Target (a DUF3010 domain-containing protein from Gammaproteobacteria, possibly one domain of it): MKICAVELRSNEAVICLLTKSNGLFDLPECRAQKFIMQDSMDNEQMRNFQQTFKKLLDDYQIDRVVIRTRETRGKFAGSAIGFKLEAAIQLIDGVEVDFITSQEIKQKLKRNPLAIEFRATGLRQFQEAAFMTGYAYLGK

Starting nanobody (VHH): QVQLVESGGGLVQAGGSLRLSCAASGSISSNSAMGWYRQAPGKQRELVAAINSEGMRFYADSVKGRFTLSRDNAKNTVYLQMNSLKPEDTAVYYCNVKSDGDYWGQGTQVTVSS

The predicted pose of the binder on its target:
């Protein structure tokens, strides 16, 4: 299974590609690290985000997108722009989108601690949350 | 209170094989992760291979297809089978266990001559 893990923060969709096959875990090479929305009130920018994201999924033959959930209300609610990007991703034809909560991630990492230091991944530091999301999702 | 004993290092010609072993003693949680890192002179320590508590394995790109990590949970021992060794594999190899703490062995030297 090849997944695109997503952390939505502020006006960005930060991504990390991960694979798991027969107990083998891997980080596929990917040039794209995040997608930035500058004006979510611009219909063309929203369409371009969705089309660009879909192209990434097609080019890397992604089986599933996995999104770390955010609160919808309260002091720590996710940004409005982030929820608009989330919806745009959910509406992409032919792609399954799954959600995983921070609580589920924490519980899975407690059962199966990260086996590698993050810096050993070669990923950019801002991708760590997306990586942890995908790592937890692929575990039992 | 975890002690790690590495073995199996040595000198080998390019194209040869070595098998590293790391036996962990003391109290290790059932959700431990184990792995191998290496450090060549003047370089930062890098991941070689790791296995989490459910058996999910990760390999650095530089060793994929040549190295195989396996784990014997009954003996709390991890093995690294290193085939098709290259001079760039020359390093001190450190065993690592991640459980209720982060534990490291003293290292075992692997030298691959051309």
């Amino acid at each position: 299974m090849k997944i695109c893990a997503v952390e939505l923060r502020s006006n960005e969709a930060v991504i990390c590609l991960l694979t798991k096959s027969n107990g083998l875990f891997d980080l596929p090479e990917c040039r794209a690290q995040k997608f930035i929305m500058q004006d979510s009130m611009d219909n063309e920018q929203m369409r371009n985000f969705q089309q660009t994201f879909k192209k990434l999924l097609d080019d890397y033959q992604i089986d599933r997108v996995v999104i770390r959930t955010r609160e919808t209300r309260g002091k720590f609610a996710g940004s409005a722009i982030g929820f608009k990007l989330e919806a745009a991703i959910q509406l992409i034809d032919g792609v399954e989108v799954d959600f995983i909560t921070s609580q589920e991630i924490k519980q899975k990492l407690k059962r199966n601690p990260l086996a590698i230091e993050f810096r050993a991944t070669g990923l950019r530091q801002f991708q760590e949350a997306a990586f942890m999301t995908g790592y937890a999702y692929l575990g039992k | 209170q975890v002690q790690l004993v590495e073995s199996g290092g040595g000198l080998v010609q390019a194209g040869g094989s070595l098998r590293l072993s790391c036996a962990a003693s003391g109290s290790i949680s059932s959700n431990s992760a184990m792995g191998w890192y290496r450090q060549a002179p003047g370089k930062q320590r890098e991941l070689v291979a790791a296995i989490n508590s459910e058996g999910m394995r990760f390999y650095a790109d530089s060793v994929k297809g040549r190295f195989t990590l396996s784990r014997d949970n009954a003996k709390n021992t991890v093995y690294l089978q290193m085939n098709s060794l290259k001079p760039e594999d020359t390093a001190v190899y450190y065993c690592n266990v991640k459980s209720d703490g982060d534990y490291w062995g003293q290292g075992t030297q692997v030298t691959v001559s051309s």

The site combined the target's strand residues Lys20, Ser21 and Leu24 to Asp26 with a stretch from Lys110 to Ala120, where a loop runs between helical segments. Target Tyr135 and the terminal Gly139 and Lys140 lay alongside. The nanobody faced this surface with much of CDR2, parts of CDR1 and CDR3, and several framework residues. Numbering is sequential along each chain and follows no antibody scheme.

All structures and effects here were computed, and none was checked by experiment. Each candidate carried one or more swaps in the nanobody and was compared with the parent, the best design up to that point.

## Candidate 1: position 57

Arg57Phe, in CDR2, was expected to hurt binding. Arg57 had paired its backbone with that of target Gly23 and Phe25, and its side chain had hydrogen-bonded to the backbone of target Asn22. A phenyl ring cannot supply that side-chain bond, but the candidate could not be placed reliably, so the cause remained uncertain. The starting design stayed the parent.

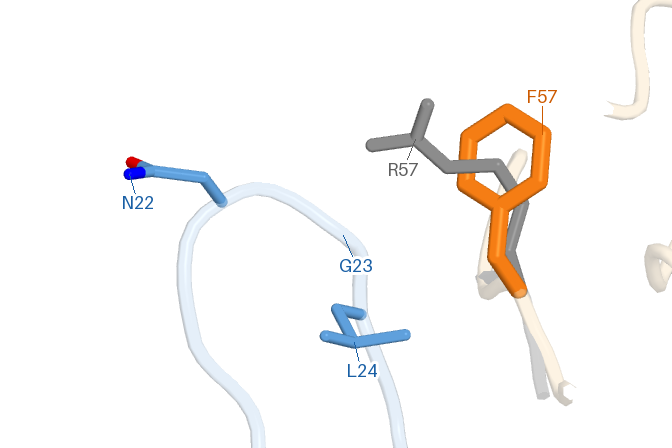
Arg57Phe beside target Asn22, Gly23 and Leu24, with the old side chain gray, the new one orange and target residues blue. Only one of the repeated predictions is pictured each time, with dashes for its possible hydrogen bonds; the description keeps to bonds found in a majority of the models.

## Candidate 2: positions 54 and 56

Together, the CDR2 swaps Glu54Asp and Met56Phe were expected to hurt. Glu54 had hydrogen-bonded to target Asn112 and the backbone of Lys140, while Met56 had rested against target Lys20, Phe25 and Tyr135. The pair shortened an acid and replaced a flexible side chain with a rigid ring. With no dependable model of the complex, neither swap could be singled out, and the pair was dropped.

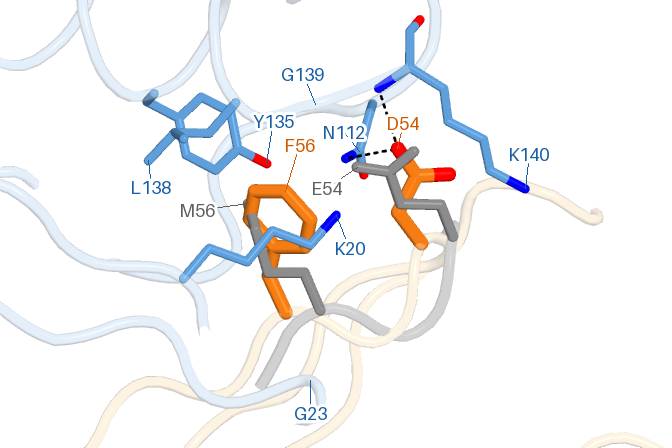
Glu54Asp and Met56Phe among target Lys20, Gly23, Asn112, Tyr135 and Lys140.

## Candidate 3: positions 52 and 54

Asn52Asp with Glu54Asp was expected to help. In CDR2, Asp52 kept the hydrogen bond that Asn52 had made to target Tyr135 and added another to target Asn112. Asp54 held on to target Asn112 and Lys140 and formed a new salt bridge with target Arg111, although binder Ser53 lost its bond to the Arg111 backbone.

Short acids plausibly suited this patch, which offers both positive charge and hydrogen-bond donors. The credit belonged to the pair, and both swaps were carried into the new parent.

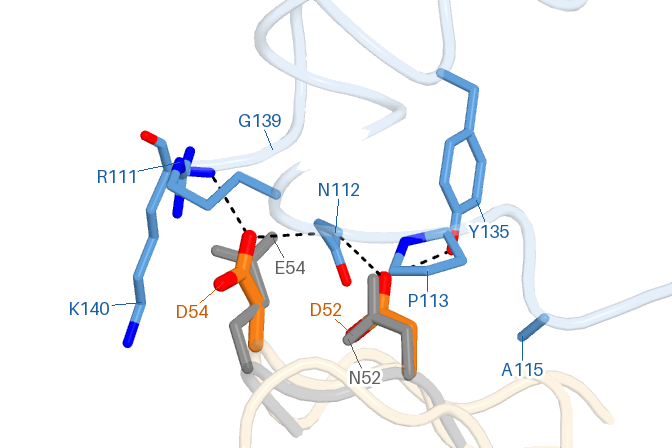
Asn52Asp and Glu54Asp near target Arg111, Asn112, Tyr135 and Lys140.

## Candidate 4: position 59

Tyr59Trp, at the end of CDR2, was expected to hurt badly. Both the old ring and the new one lay against target Leu24, so the contacts did not explain the drop. The larger indole found no additional partner, and Tyr59 was kept.

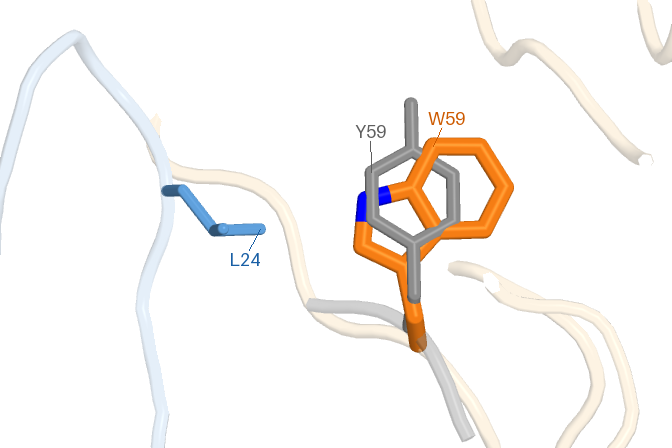
Tyr59Trp next to target Leu24.

## Candidate 5: position 52

A large setback was expected from Asp52Glu. The parent's Asp52 had sat against target Asn112 and hydrogen-bonded to it and to Tyr135, whereas the glutamate version had no trustworthy binding geometry. Since the charge was unchanged, the extra methylene probably carried the carboxylate out of position. The swap was discarded.

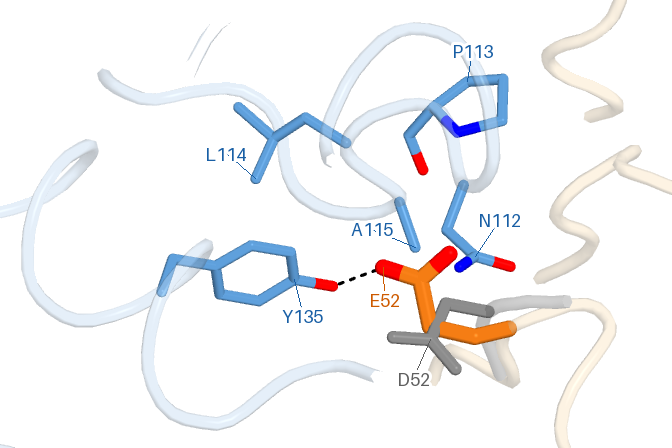
Asp52Glu beside target Asn112 to Ala115 and Tyr135.

## Candidate 6: positions 31, 52 and 53

Combining Asn31Tyr in CDR1 with Asp52Glu and Ser53Asp in CDR2 was expected to hurt severely. Asn31 had bonded to the backbone of target Lys110 and touched Arg111 and Pro113, and both Asp52 and Ser53 had bonded to target Asn112. The candidate's placement was too uncertain to show new contacts. Asp52Glu had already been very damaging alone, so little could be learned about the other swaps. None was retained.

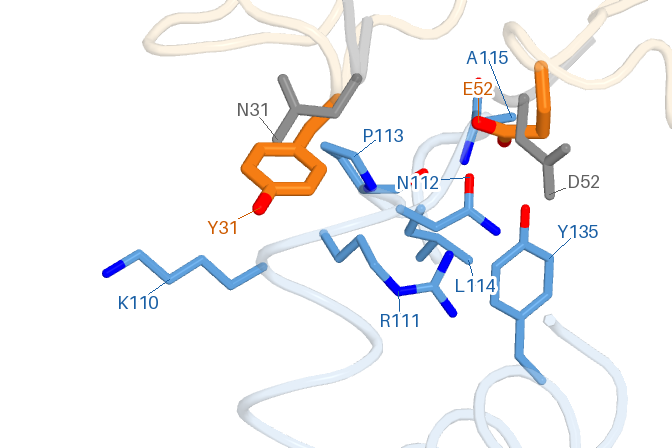
Asn31Tyr and Asp52Glu, overlaid on the parent's pose, with target Lys110 to Ala115 and Tyr135.

## Candidate 7: positions 54, 56 and 102

Asp54Val and Met56Leu in CDR2, with Asp102Glu in CDR3, were expected to hurt a great deal. Val54 only grazed target Asn112 and Gly139, giving up the salt bridge to Arg111 and the hydrogen bonds to Asn112 and Lys140. Leu56 still met target Lys20 and Phe25 but traded Tyr135 for Gly23. Glu102, like the aspartate before it, put a negative charge near target Glu117, and binder Lys98 lost touch with target Ala115 and Ile116.

Removing the polar network at 54 looked the likeliest cause, though this candidate did not isolate it. The parent stood.

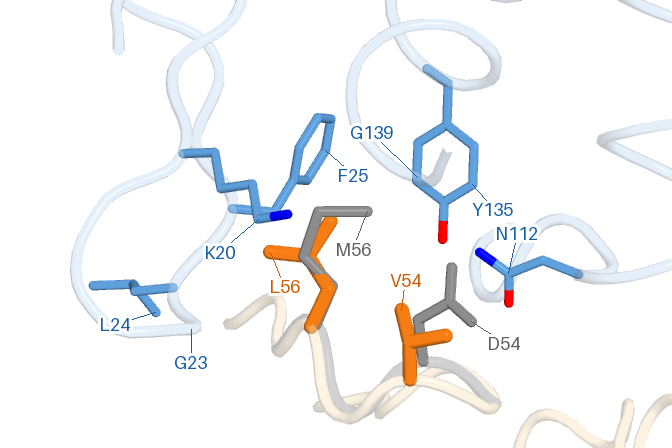
Asp54Val and Met56Leu among target Lys20, Gly23, Phe25, Asn112, Tyr135 and Gly139.

## Candidate 8: positions 33 and 53

Ala33Met in CDR1 plus Ser53Val in CDR2 was expected to hurt heavily. The methyl group of Ala33 had met target Ala115, and Ser53 had bonded to target Asn112 through both backbone and side chain. No reliable complex emerged. Crowding at 33 or the missing hydroxyl at 53 could have been responsible, and both swaps were set aside.

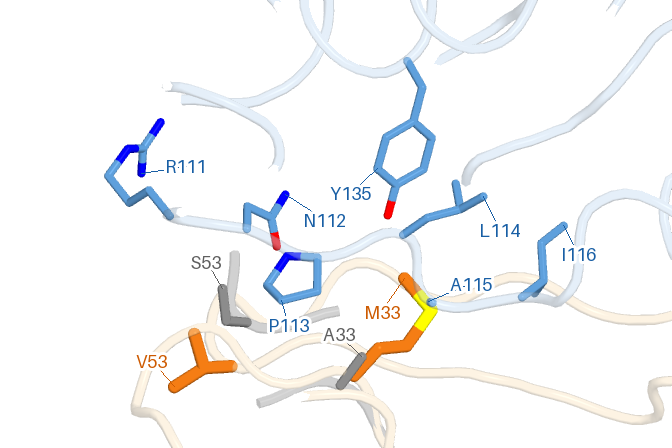
Ala33Met and Ser53Val, overlaid on the parent's pose, near target Arg111 to Ile116 and Tyr135.

## Candidate 9: positions 33 and 55

The pairing of Ala33Gln and Gly55His was expected to hurt sharply. In the parent, Ala33 sat against target Ala115, and Gly55 in CDR2 only brushed target Gly23. Both swaps put bulk where there had been almost none. That may have disturbed the fit, but the predicted arrangement was too doubtful to tell, and the parent was unchanged.

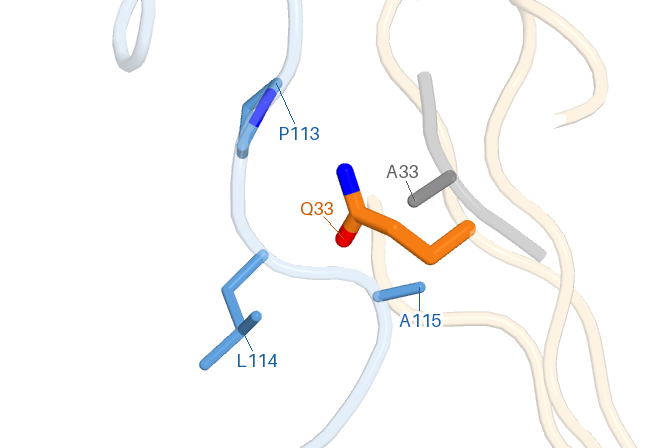
Ala33Gln facing target Pro113, Leu114 and Ala115.

## Candidate 10: position 56

Met56Phe on its own was expected to help. Methionine had touched target Lys20, Phe25 and Tyr135, while the ring lay along Lys20, Ser21, Gly23 and Leu24. Binder Asp52 and Asp54 both gained salt bridges to target Lys20, and Ser53 recovered its bond to the backbone of target Arg111. In exchange, Asp52 lost its bond to target Tyr135, and Asp54 no longer pressed against Asn112.

The ring may have settled against the target strand in a way that let the acids reach Lys20. The same swap had been part of candidate 2, which still had Asn52, suggesting that its value depended on its neighbors. Phe56 joined the parent.

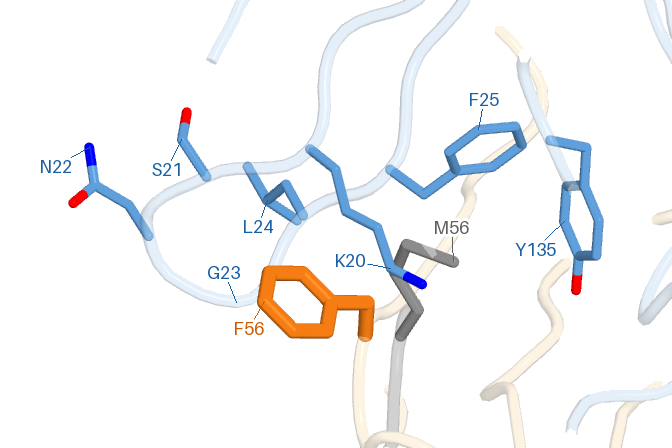
Met56Phe alongside target Lys20 to Phe25 and Tyr135.

## Candidate 11: position 55

Gly55Val was expected to hurt. Valine, like glycine, made only glancing contact with target Gly23, so the interface offered no explanation. Glycine can adopt backbone angles that a branched residue cannot, and the CDR2 turn may have relied on this. Gly55 stayed.

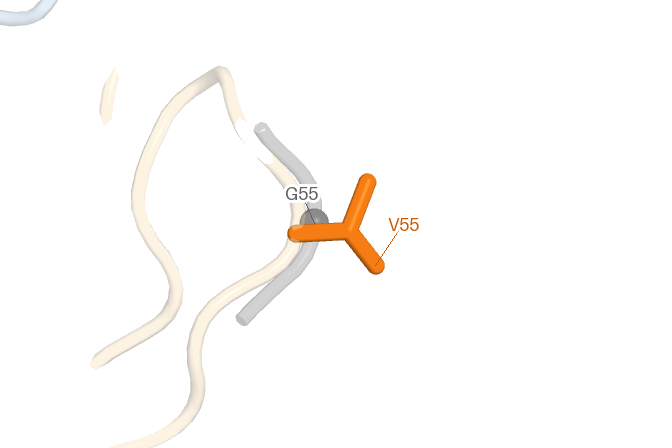
Gly55Val, with no target residue near enough to be drawn.

## Candidate 12: positions 57 and 98

Arg57Tyr in CDR2 and Lys98Arg in CDR3 were jointly expected to help. Tyr57 preserved the backbone pairing with target Gly23 and Phe25. Arg98 kept the lysine's contact with target Ala115 and extended to Glu117, which binder Trp104 now also touched.

A broad, positive guanidinium group is a reasonable neighbor for a glutamate, although no salt bridge appeared between them. Neither swap was tested alone, and both went forward.

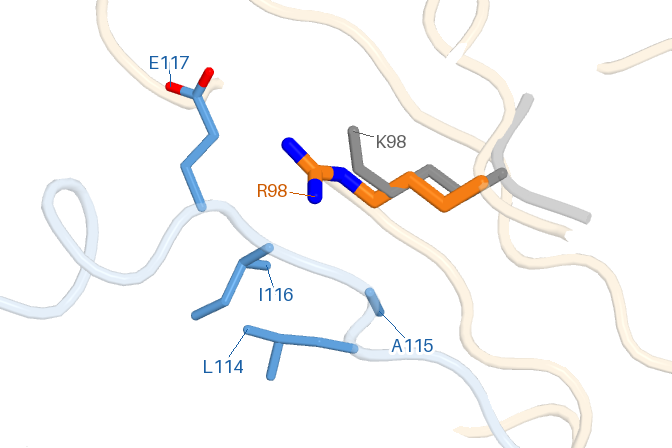
Lys98Arg beside target Leu114, Ala115, Ile116 and Glu117.

## Candidate 13: positions 33 and 52

Ala33Leu with Asp52Tyr was expected to hurt greatly. Ala33 had fitted against target Ala115, and Asp52 had touched target Asn112 and formed a salt bridge with Lys20. Tyrosine removed the charge needed for that bridge, and both new residues were much larger. The complex could not be modeled with confidence, so a clash remained only a guess. The candidate was dropped.

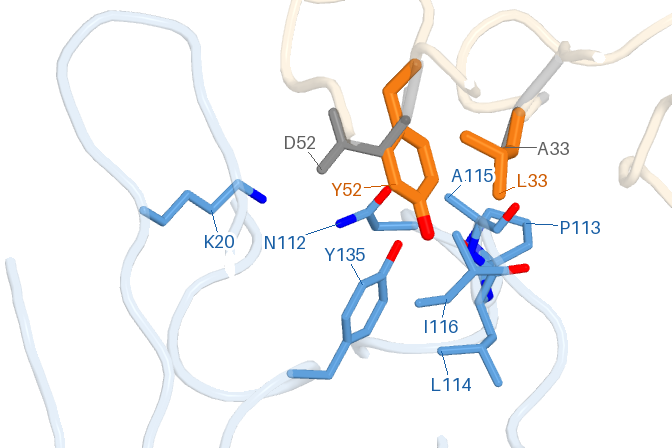
Ala33Leu and Asp52Tyr, overlaid on the parent's pose, with target Lys20, Asn112 to Ile116 and Tyr135.

## Candidate 14: position 52

By itself, Asp52Gln was expected to hurt by a wide margin. Glutamine touched target Ala115 and hydrogen-bonded to Tyr135, but gave up the Lys20 salt bridge and the Asn112 contact. Binder Asp54 came away from target Lys140, Trp104 left target Glu117, and Asp61 came close to the similarly charged target Asp26. A regained bond from binder Asn31 to the backbone of target Lys110 evidently did not compensate.

Taken with the glutamate result, this suggested that length mattered at 52, probably along with charge. Asp52 remained.

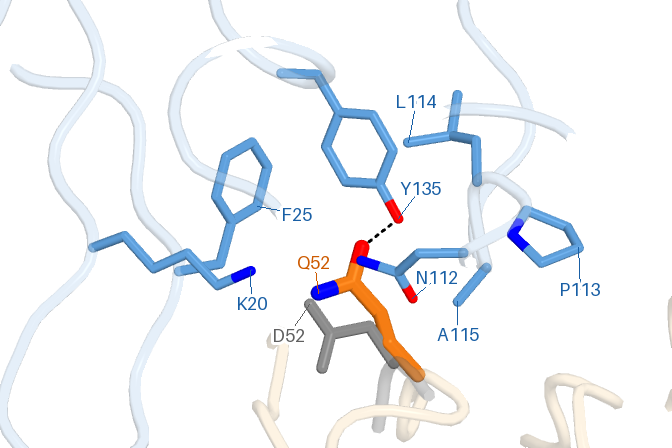
Asp52Gln among target Lys20, Phe25, Asn112, Ala115 and Tyr135.

## Candidate 15: positions 57, 99 and 102

Tyr57Phe in CDR2, with Ser99Gly and Asp102Ser in CDR3, was expected to help. Phe57 kept the backbone pairing with target Gly23 and Phe25, position 99 still only skimmed target Pro113, and neither residue at 102 had a lasting contact. Binder Asn31 gained a bond to the backbone of target Lys110 and a contact with Pro113, while Asp61 ended up near another acid, target Glu29.

The swapped residues' own contacts did not account for the gain, though removing an acid from the vicinity of target Glu117 may have contributed. Phe57 had been unfavorable in candidate 1, so either its context mattered or the accompanying swaps outweighed it. All three were kept.

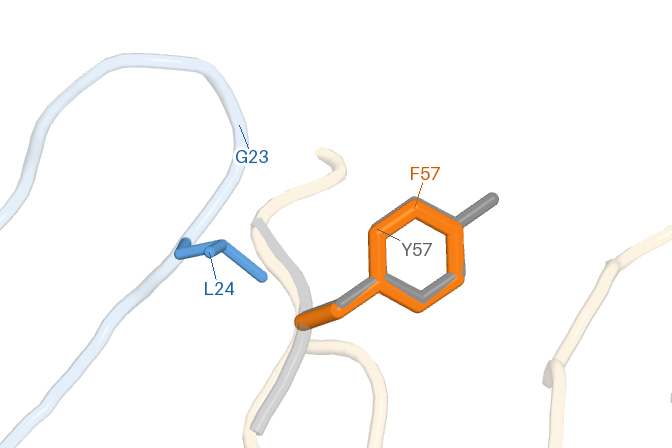
Tyr57Phe next to target Gly23 and Leu24.

## The resulting design

Candidate 15 was the best overall: QVQLVESGGGLVQAGGSLRLSCAASGSISSNSAMGWYRQAPGKQRELVAAIDSDGFFFYADSVKGRFTLSRDNAKNTVYLQMNSLKPEDTAVYYCNVRGDGSYWGQGTQVTVSS

It differed from the start by Asn52Asp, Glu54Asp, Met56Phe, Arg57Phe, Lys98Arg, Ser99Gly and Asp102Ser. Its interface was modeled with confidence, and it was predicted to bind far better than the starting nanobody.

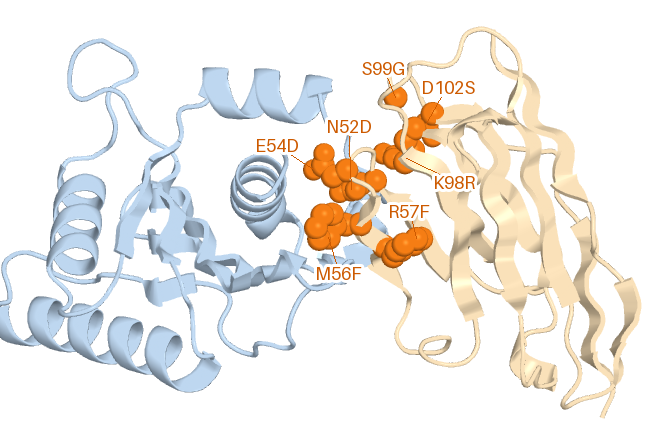
The whole final complex, with the target pale blue, the binder pale orange and side chains that differ from the start as orange spheres.

## What the predictions favored

CDR2 carried much of the interface. The predictions favored short acids at binder positions 52 and 54, bridging to target Lys20 and joining Ser53 in hydrogen bonds to target Asn112. Next to them, they favored Phe56 along the target strand, a backbone at 57 paired with target Gly23 and Phe25, and Tyr59 against target Leu24. Binder Phe58, never varied, covered target Phe25 to Leu27 and Ile116.

Along the target's Lys110 to Ala120 stretch, the best design used Asn31 to bond to the backbone, small alanines at 33 and 50 against Ala115, and Leu47 against Ile116 and Ala120. Binder Tyr37, Arg45, Arg98 and Trp104 surrounded target Glu117, with Arg45 supplying the salt bridge. Binder Lys64 paired with target Asp26.

The predictions argued against longer side chains at 52, tryptophan at 59 and valine at 55. Every candidate that enlarged Ala33, replaced Ser53 or made 54 hydrophobic also fared much worse, although those swaps always came with others and their individual costs remained unknown.